The target is a DUF3227 domain-containing protein from unclassified Candidatus Bathyarchaeota.

Target sequence: MSEKQTNQKKKLGDASLNEAKKKFNELLVESILEGLDFGEVVLRFLELKSQVKRDSIAEKPELFVEKLEDLLGVWMADIFEERILRILCGKLGIEYSVIDALTFSNAVKKSLKEYLKTCQNGT

Starting nanobody, numbered sequentially along its chain: QLQLVESGGGLVQAGGSMRLSCAASRNIDIDVQGWHRQAPGKQRELVAKINGRRINYADSVKGRFTISRDNTKNTVYLQMNSLKVEDTAVYYCAALSASLEVMYWGQGTQVTVSS

This is the structural model for those sequences.
Amino acid sequence: MSEKQTNQKKKLGDASLNEAKKKFNELLVESILEGLDFGEVVLRFLELKSQVKRDSIAEKPELFVEKLEDLLGVWMADIFEERILRILCGKLGIEYSVIDALTFSNAVKKSLKEYLKTCQNGT
Amino acid sequence: QLQLVESGGGLVQAGGSMRLSCAASRNIDIDVQGWHRQAPGKQRELVAKINGRRINYADSVKGRFTISRDNTKNTVYLQMNSLKVEDTAVYYCAALSASLEVMYWGQGTQVTVSS
Repeated sequence: MSEKQTNQKKKLGDASLNEAKKKFNELLVESILEGLDFGEVVLRFLELKSQVKRDSIAEKPELFVEKLEDLLGVWMADIFEERILRILCGKLGIEYSVIDALTFSNAVKKSLKEYLKTCQNGT
Repeated sequence: QLQLVESGGGLVQAGGSMRLSCAASRNIDIDVQGWHRQAPGKQRELVAKINGRRINYADSVKGRFTISRDNTKNTVYLQMNSLKVEDTAVYYCAALSASLEVMYWGQGTQVTVSS
């Protein structure tokens, strides 16, 4: 409680920031696995054939989208992207309306910024 | 049966504008709507699609075309400005139902841009 902001934004240290980013990526991977039909199979296929790295999807969301679209086509990928983002928002406690007009890549980036705000507030 | 009814199209001079409409006969589990186009001798390509508030454009039309949806009329619009000869194509309305896993296509409408 004493670490809640009073008047100024508290910045995360480098180690704490890296841990928060790692946790965010884990939540994103969970959202991908839950949002895709046969999510583990699809994600493993992308890892093997397209060099998508599960531990860094949040760092390169554009690569994930590109390869998902290559596999499923742009229209079906859009459906799964929406599902993934809705699940992610639920896990983060963020309203989907905060990111619902953004591309998947920009929605992931915005969601990370929102997540880091909650980490800085300590609640 | 869901039917997509396209309207608009026709002949326009380069630099001109045109608006296409696509009305769905029913609003049953449609998640994504938009347009593809096919120029003579080319593959059908995405022009624009809209999923709720999320919109995507082909790079070739960004800044010139605008897609919008009127949910009260189950109708999607494509406003095409600053038209170029290379925009000449048959434009197909499309709709995807994720729950039915079905993609619906309109009959196509010719857009011809003259120099």

Every structure and every verdict on binding here comes from prediction, not measurement.

## Design 1

Is the binder predicted to bind better with Q33F, N51W and R54N? Its Gln33 grazes target Trp75, and Asn51 hydrogen-bonds to target Asp78 and Glu82. Arg54 forms salt bridges with target Asp78 and Glu81, plus hydrogen bonds to the target's backbone.

No, far worse, so the start remains the incumbent, the best design so far. No reliable complex emerges, plausibly because an acidic patch loses two polar partners.

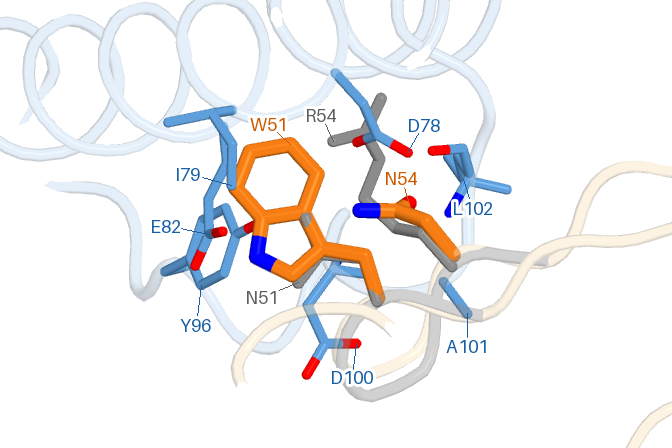
R54N and N51W overlaid on the incumbent's pose, with old side chains gray, new ones orange and target residues, including Asp78 and Glu82, blue. These views use one predicted model apiece and draw its polar contacts as dashes; the discussion ignores those that don't recur across predictions.

## Design 2

Would the modelled binder bind better or worse after N56Y, A95M and M103L? Its Asn56 brushes target Asp78, Ala95 skims target Trp75, and Met103 rests on that same ring.

Much worse, apparently, with no convincing pose. The added bulk at 56 or 95 may be responsible, but neither is tested alone.

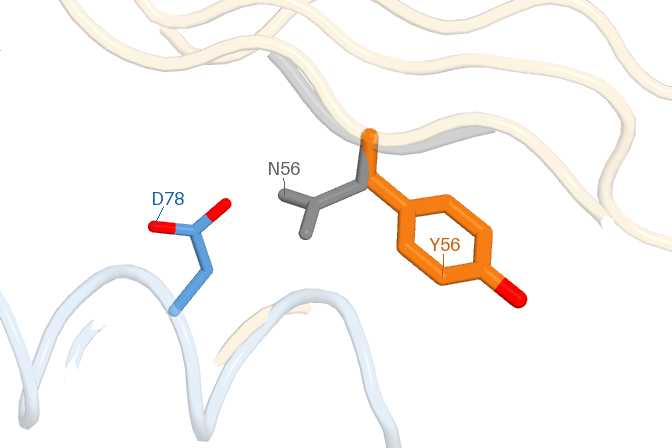
N56Y beside target Asp78, overlaid on the incumbent's pose.

## Design 3

Do G34K and A95R reduce the binder's predicted affinity? Its Gly34 and Ala95 both just reach target Trp75.

Yes, sharply. The binder cannot be placed reliably, perhaps because two long, charged side chains crowd the space around a largely nonpolar ring.

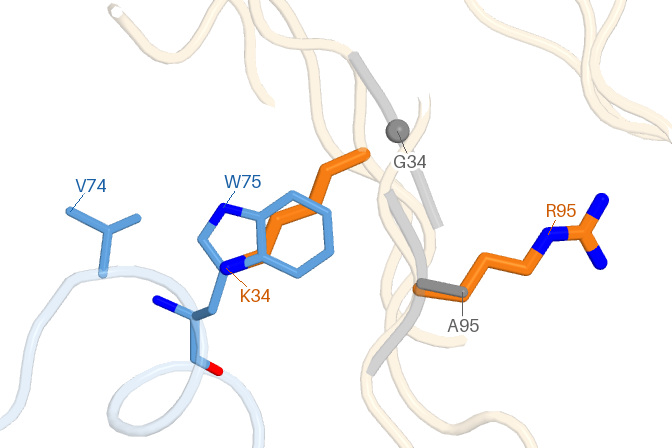
G34K and A95R near target Val74 and Trp75, overlaid on the incumbent's pose.

## Design 4

How do G34I, A94V and M103L change computed binding? Binder Ala94 and Met103 lie against target Trp75, while Gly34 grazes it.

They erode it severely, leaving no trustworthy pose. All three replacements are hydrophobic, which suggests that shape matters here as well as chemistry.

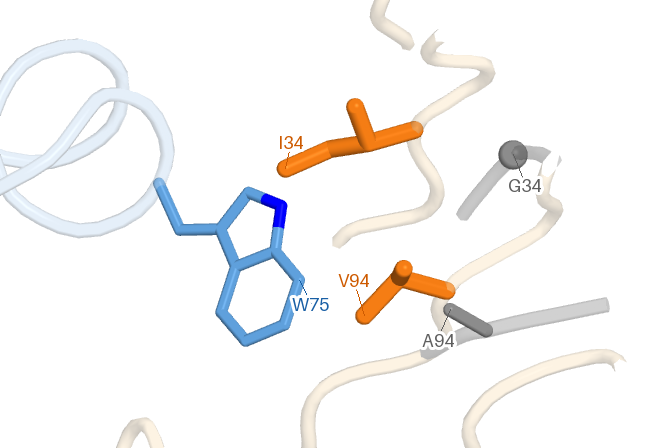
A94V and G34I with target Trp75.

## Design 5

Is the G34F, R54S variant expected to bind less or more avidly than the incumbent? Binder Gly34 borders target Trp75, and Arg54 pairs with target Asp78 and Glu81.

Far less avidly, with no dependable complex. Phenylalanine may obstruct the tryptophan, and serine cannot form salt bridges; either could be enough.

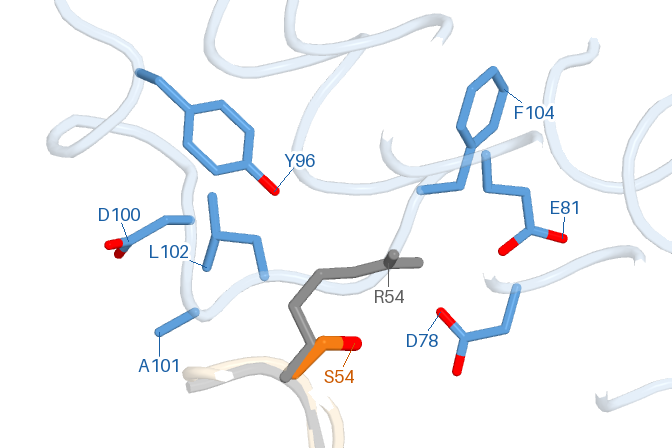
R54S near target Asp78, Glu81 and Leu102, overlaid on the incumbent's pose.

## Design 6

Does the binder bind better in the model with E101A and M103L? Its Glu101 sits near the like-charged target Asp37, and Met103 leans on target Trp75.

Yes, better, and both changes carry forward. Leu103 keeps the tryptophan contact, binder Ala101 has no steady partner, and Arg54 gains contact with target Thr103. Less charge repulsion or a better fit from leucine could account for the gain.

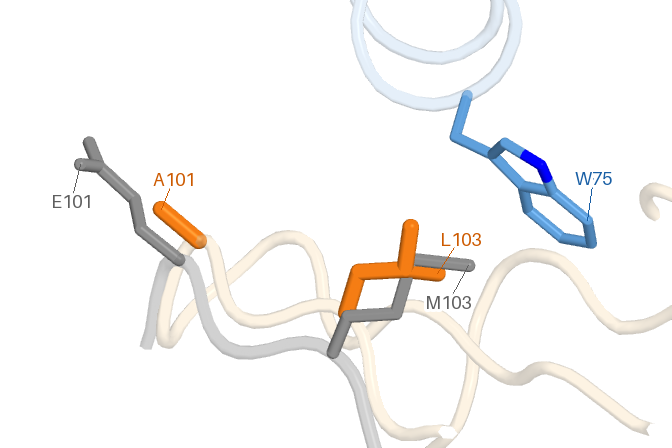
M103L and E101A with target Trp75.

## Design 7

Would predicted binding be better or worse after I55K? The binder's Ile55, in CDR2, has no lasting contact with the target.

Better, so Lys55 joins the incumbent. It only brushes target Thr103, while binder Arg54 loses a hydrogen bond to target Tyr96. These contacts do not explain the improvement, though extra positive charge may suit the acidic surface facing CDR2.

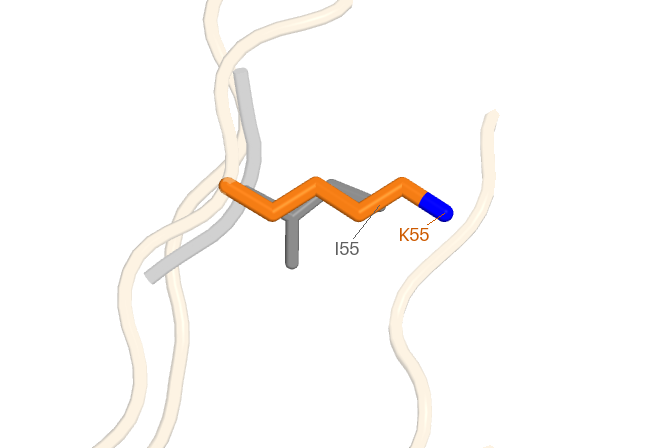
I55K, with no target residue close enough to draw.

## Design 8

Do D31F and V32Y lower the computed affinity? In the binder's CDR1, Asp31 touches target Ile79, and Val32 nestles against target Trp75, Asp78 and Ile79.

Yes, greatly, and no credible pose remains. Two aromatic rings may be more than fits against this helix.

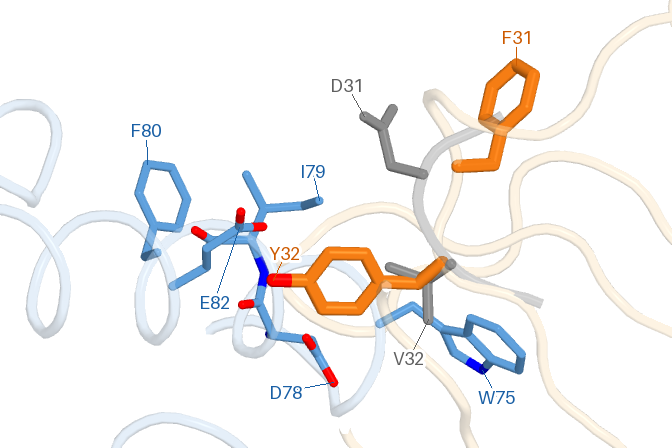
V32Y and D31F near target Trp75, Asp78 and Ile79, overlaid on the incumbent's pose.

## Design 9

What do G34Y and K49N do to predicted binding? Binder Gly34 skims target Trp75, while Lys49 lies along target Val74 and Trp75 and forms a salt bridge with Asp78.

They weaken it drastically, leaving the pose uncertain. Asparagine has neither lysine's reach nor its charge, and tyrosine probably crowds the tryptophan.

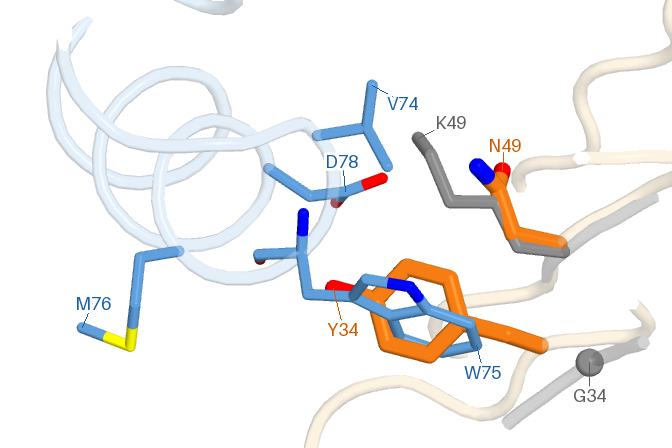
K49N and G34Y near target Val74, Trp75 and Asp78, overlaid on the incumbent's pose.

## Design 10

Is the Q33M, L96V, A101E variant modelled as binding less or more avidly than the incumbent? Binder Gln33 grazes target Trp75, Leu96 meets target Trp75, Met76 and Ile79, and binder Ala101 has no regular contact.

More avidly, and all three changes are kept. Met33 still only grazes the tryptophan, and Val96 retains target Trp75 and Ile79. The restored Glu101 is again near target Asp37, but now rests on Phe80 and forms a salt bridge with Arg83.

Binder His36 and the Ala98 backbone gain hydrogen bonds to target Trp75 and Arg83 respectively, while CDR1 releases target Ile79. The smaller valine may let CDR3 settle differently, though no change is isolated.

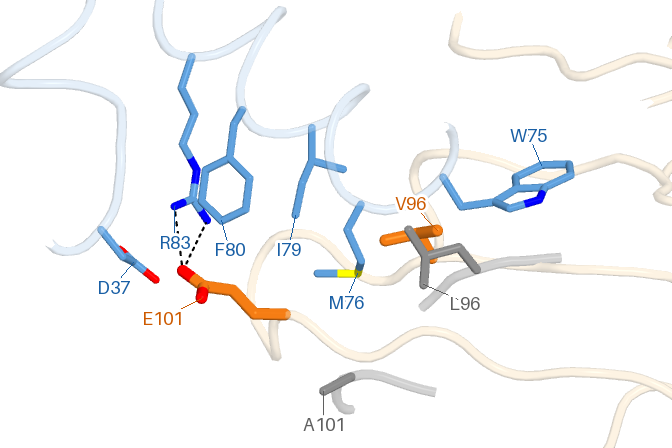
L96V and A101E with target Asp37, Trp75, Ile79, Phe80 and Arg83.

## Design 11

Is the binder expected to bind better with N56V? Its Asn56 lightly touches target Asp78 and Thr103.

No, about the same, and the incumbent keeps Asn56. Valine finds no steady partner, and binder Lys49 loses contact with target Val74. The asparagine's glancing contacts seem to contribute little.

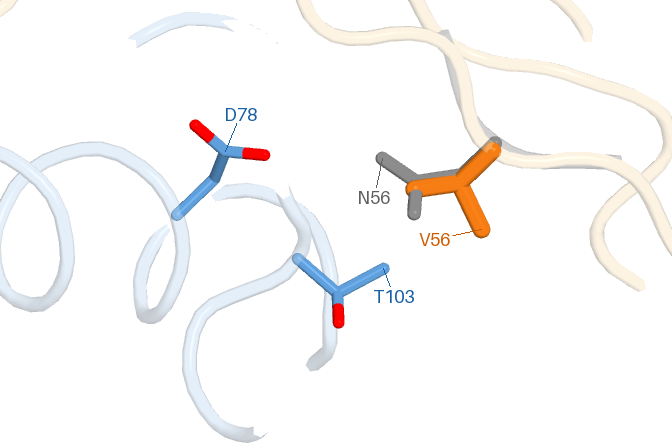
N56V with target Asp78 and Thr103.

## Design 12

Would computed binding be better or worse after A98L? Binder Ala98 sits against target Ile79, and its backbone hydrogen-bonds to target Arg83.

Far worse, it appears. Leu98 keeps the Ile79 contact but loses the hydrogen bond. Binder Glu101 also parts from target Phe80 and Arg83, and Leu103 from target Met76, suggesting that the larger side chain levers CDR3 away.

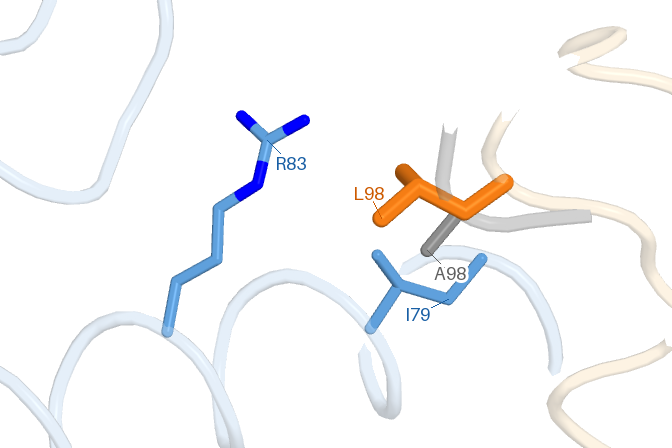
A98L with target Ile79 and Arg83.

## Design 13

Do M33W, A94W and V96F reduce the modelled affinity? Binder Met33 brushes target Trp75, Ala94 presses on it, and Val96 touches both it and target Ile79.

Yes, by a wide margin. Trp33 has no steady contact, Trp94 meets target Trp75, and Phe96 spans target Trp75, Met76 and Ile79. Despite some new contacts elsewhere, binder Val32 and His36 lose hold of the target tryptophan, so the added rings probably displace it from its niche.

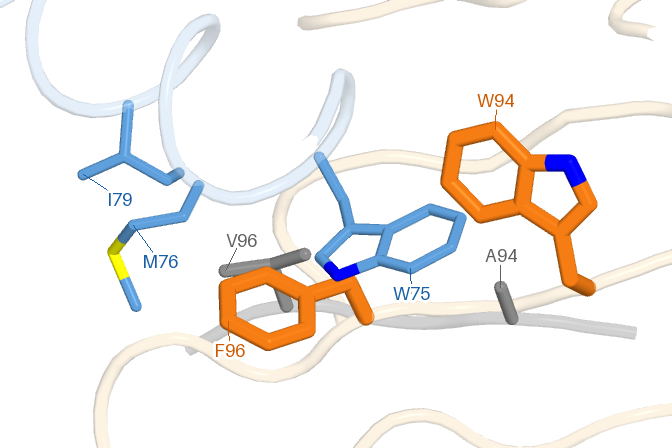
V96F and A94W with target Trp75, Met76 and Ile79.

## Design 14

How do M33G and G34V alter expected binding? The binder's Met33 and Gly34 each make only slight contact with target Trp75.

They erode it badly, and no reliable pose is found. Even valine may be too large at 34, although removing the side chain at 33 could also loosen the binder's fold.

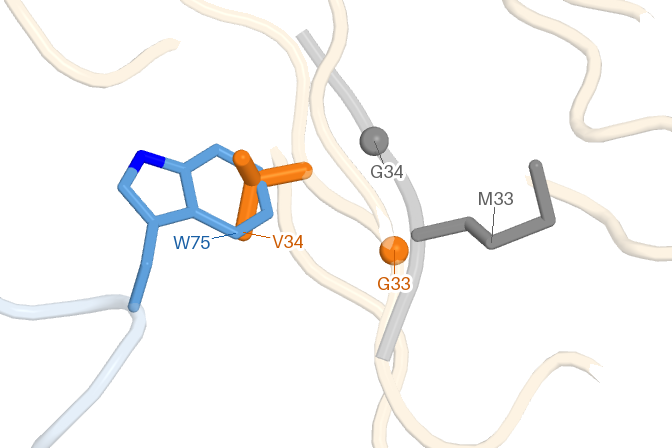
G34V and M33G beside target Trp75, overlaid on the incumbent's pose.

## Design 15

Is the M33G, L103S variant predicted to bind less or more avidly than the incumbent? Binder Met33 skims target Trp75, while Leu103 covers target Trp75 and Met76.

Much less avidly. Gly33 still skims the tryptophan, but Ser103 only just reaches target Met76. Binder Ala98 loses its bond to target Arg83, and Glu101 leaves target Phe80. Lost hydrophobic support for CDR3 is a likely cause, though M33G may contribute.

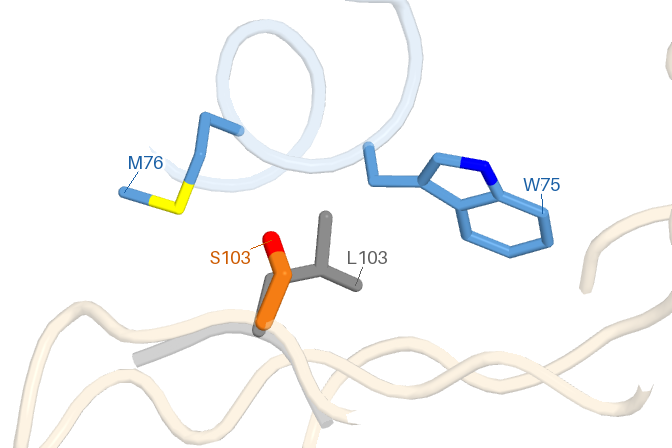
L103S with target Trp75 and Met76.

## Design 16

Does the modelled binder bind better with E101N and V102W? Its Glu101 engages target Phe80 and Arg83 close to Asp37, and Val102 grazes target Met76.

No, worse. Asn101 merely brushes target Met76, Trp102 finds no lasting partner, and binder Ala98 loses its hydrogen bond. The missing salt bridge plausibly matters, but the new tryptophan's effect cannot be separated from it.

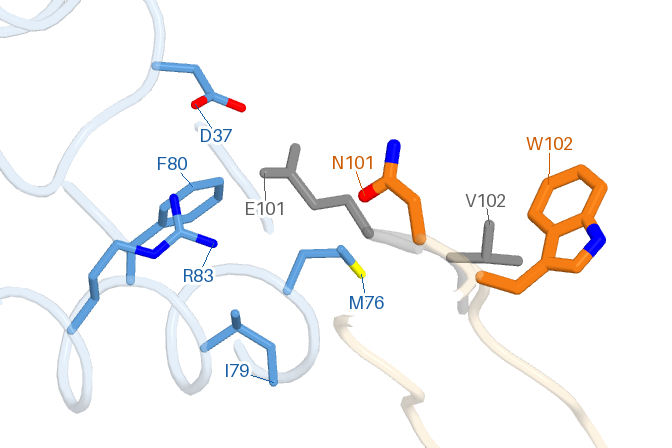
E101N and V102W with target Asp37, Met76, Phe80 and Arg83.

## Design 17

Would binding be predicted as better or worse after V32T and K49E? Binder Val32 contacts target Trp75 and Asp78, while Lys49 runs along target Val74 and Trp75 and pairs with Asp78.

Far worse, with no convincing complex. Reversing the charge probably turns attraction to the aspartate into repulsion, and threonine adds polarity beside the tryptophan.

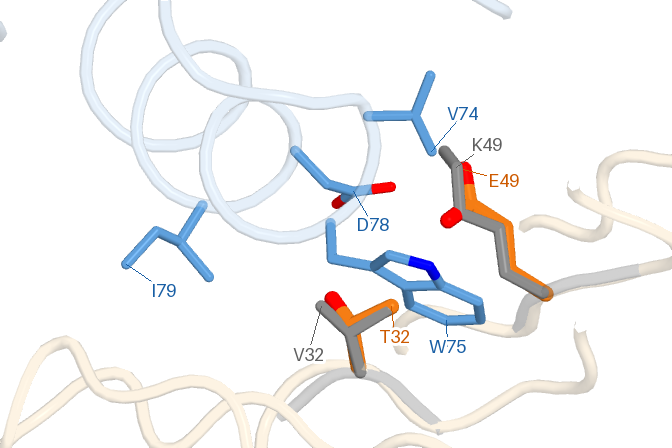
K49E and V32T near target Val74, Trp75 and Asp78, overlaid on the incumbent's pose.

## Design 18

Does R54W reduce the binder's expected affinity? Its Arg54 forms a salt bridge with target Asp78 and lies against target Ala101 and Leu102.

Yes, steeply; this single change leaves no dependable pose. A broad, neutral ring presumably cannot replace a slender side chain that both follows the target's loop and delivers a positive charge.

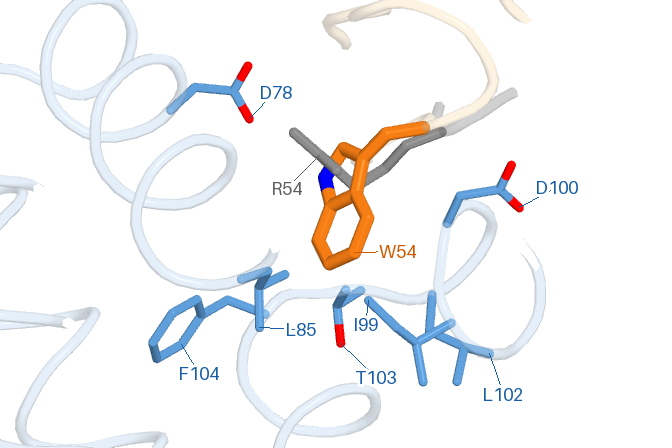
R54W with target Asp78, Asp100, Leu102 and Phe104.

## Which design ranks highest?

Design 10 does, and it is predicted to bind far better than the start. It carries Q33M, I55K, L96V and M103L, with position 101 back at glutamate.

Final sequence: QLQLVESGGGLVQAGGSMRLSCAASRNIDIDVMGWHRQAPGKQRELVAKINGRRKNYADSVKGRFTISRDNTKNTVYLQMNSLKVEDTAVYYCAAVSASLEVLYWGQGTQVTVSS

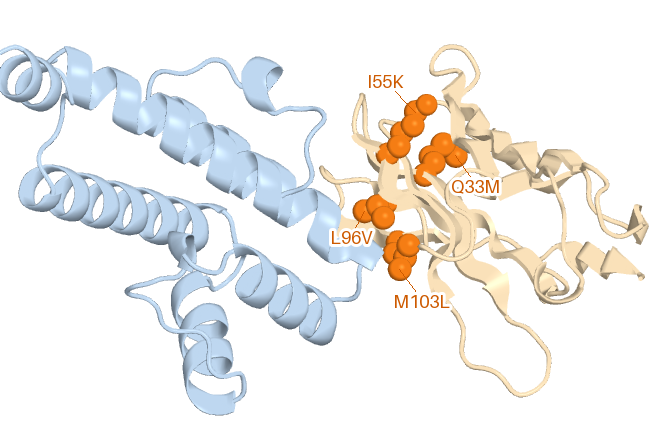
The whole final complex, with the target pale blue, the binder pale orange and side chains that differ from the start as orange spheres.

## What does this target want from a binder?

The predictions favor a close-fitting, mostly nonpolar niche for target Trp75, lined by binder Val32, Leu46, Ala94, Val96, Leu103 and Trp105, with a hydrogen bond from His36. Glycine appears best at 34: every design replacing it fares far worse, though always alongside other changes.

In CDR2, they favor positive and polar side chains facing the target's acids. Binder Lys49 and Arg54 pair with target Asp78, Arg53 pairs with target Asp100, and Asn51 hydrogen-bonds to target Asp78 and Glu82. Lysine is preferred over isoleucine at 55 despite little direct contact.

In CDR3, they favor a small Ala98 and an acidic Glu101 where both can reach target Arg83. They argue against added bulk around target Trp75 or at binder position 98, a small polar residue at 103, and any loss of positive charge at 49 or 54.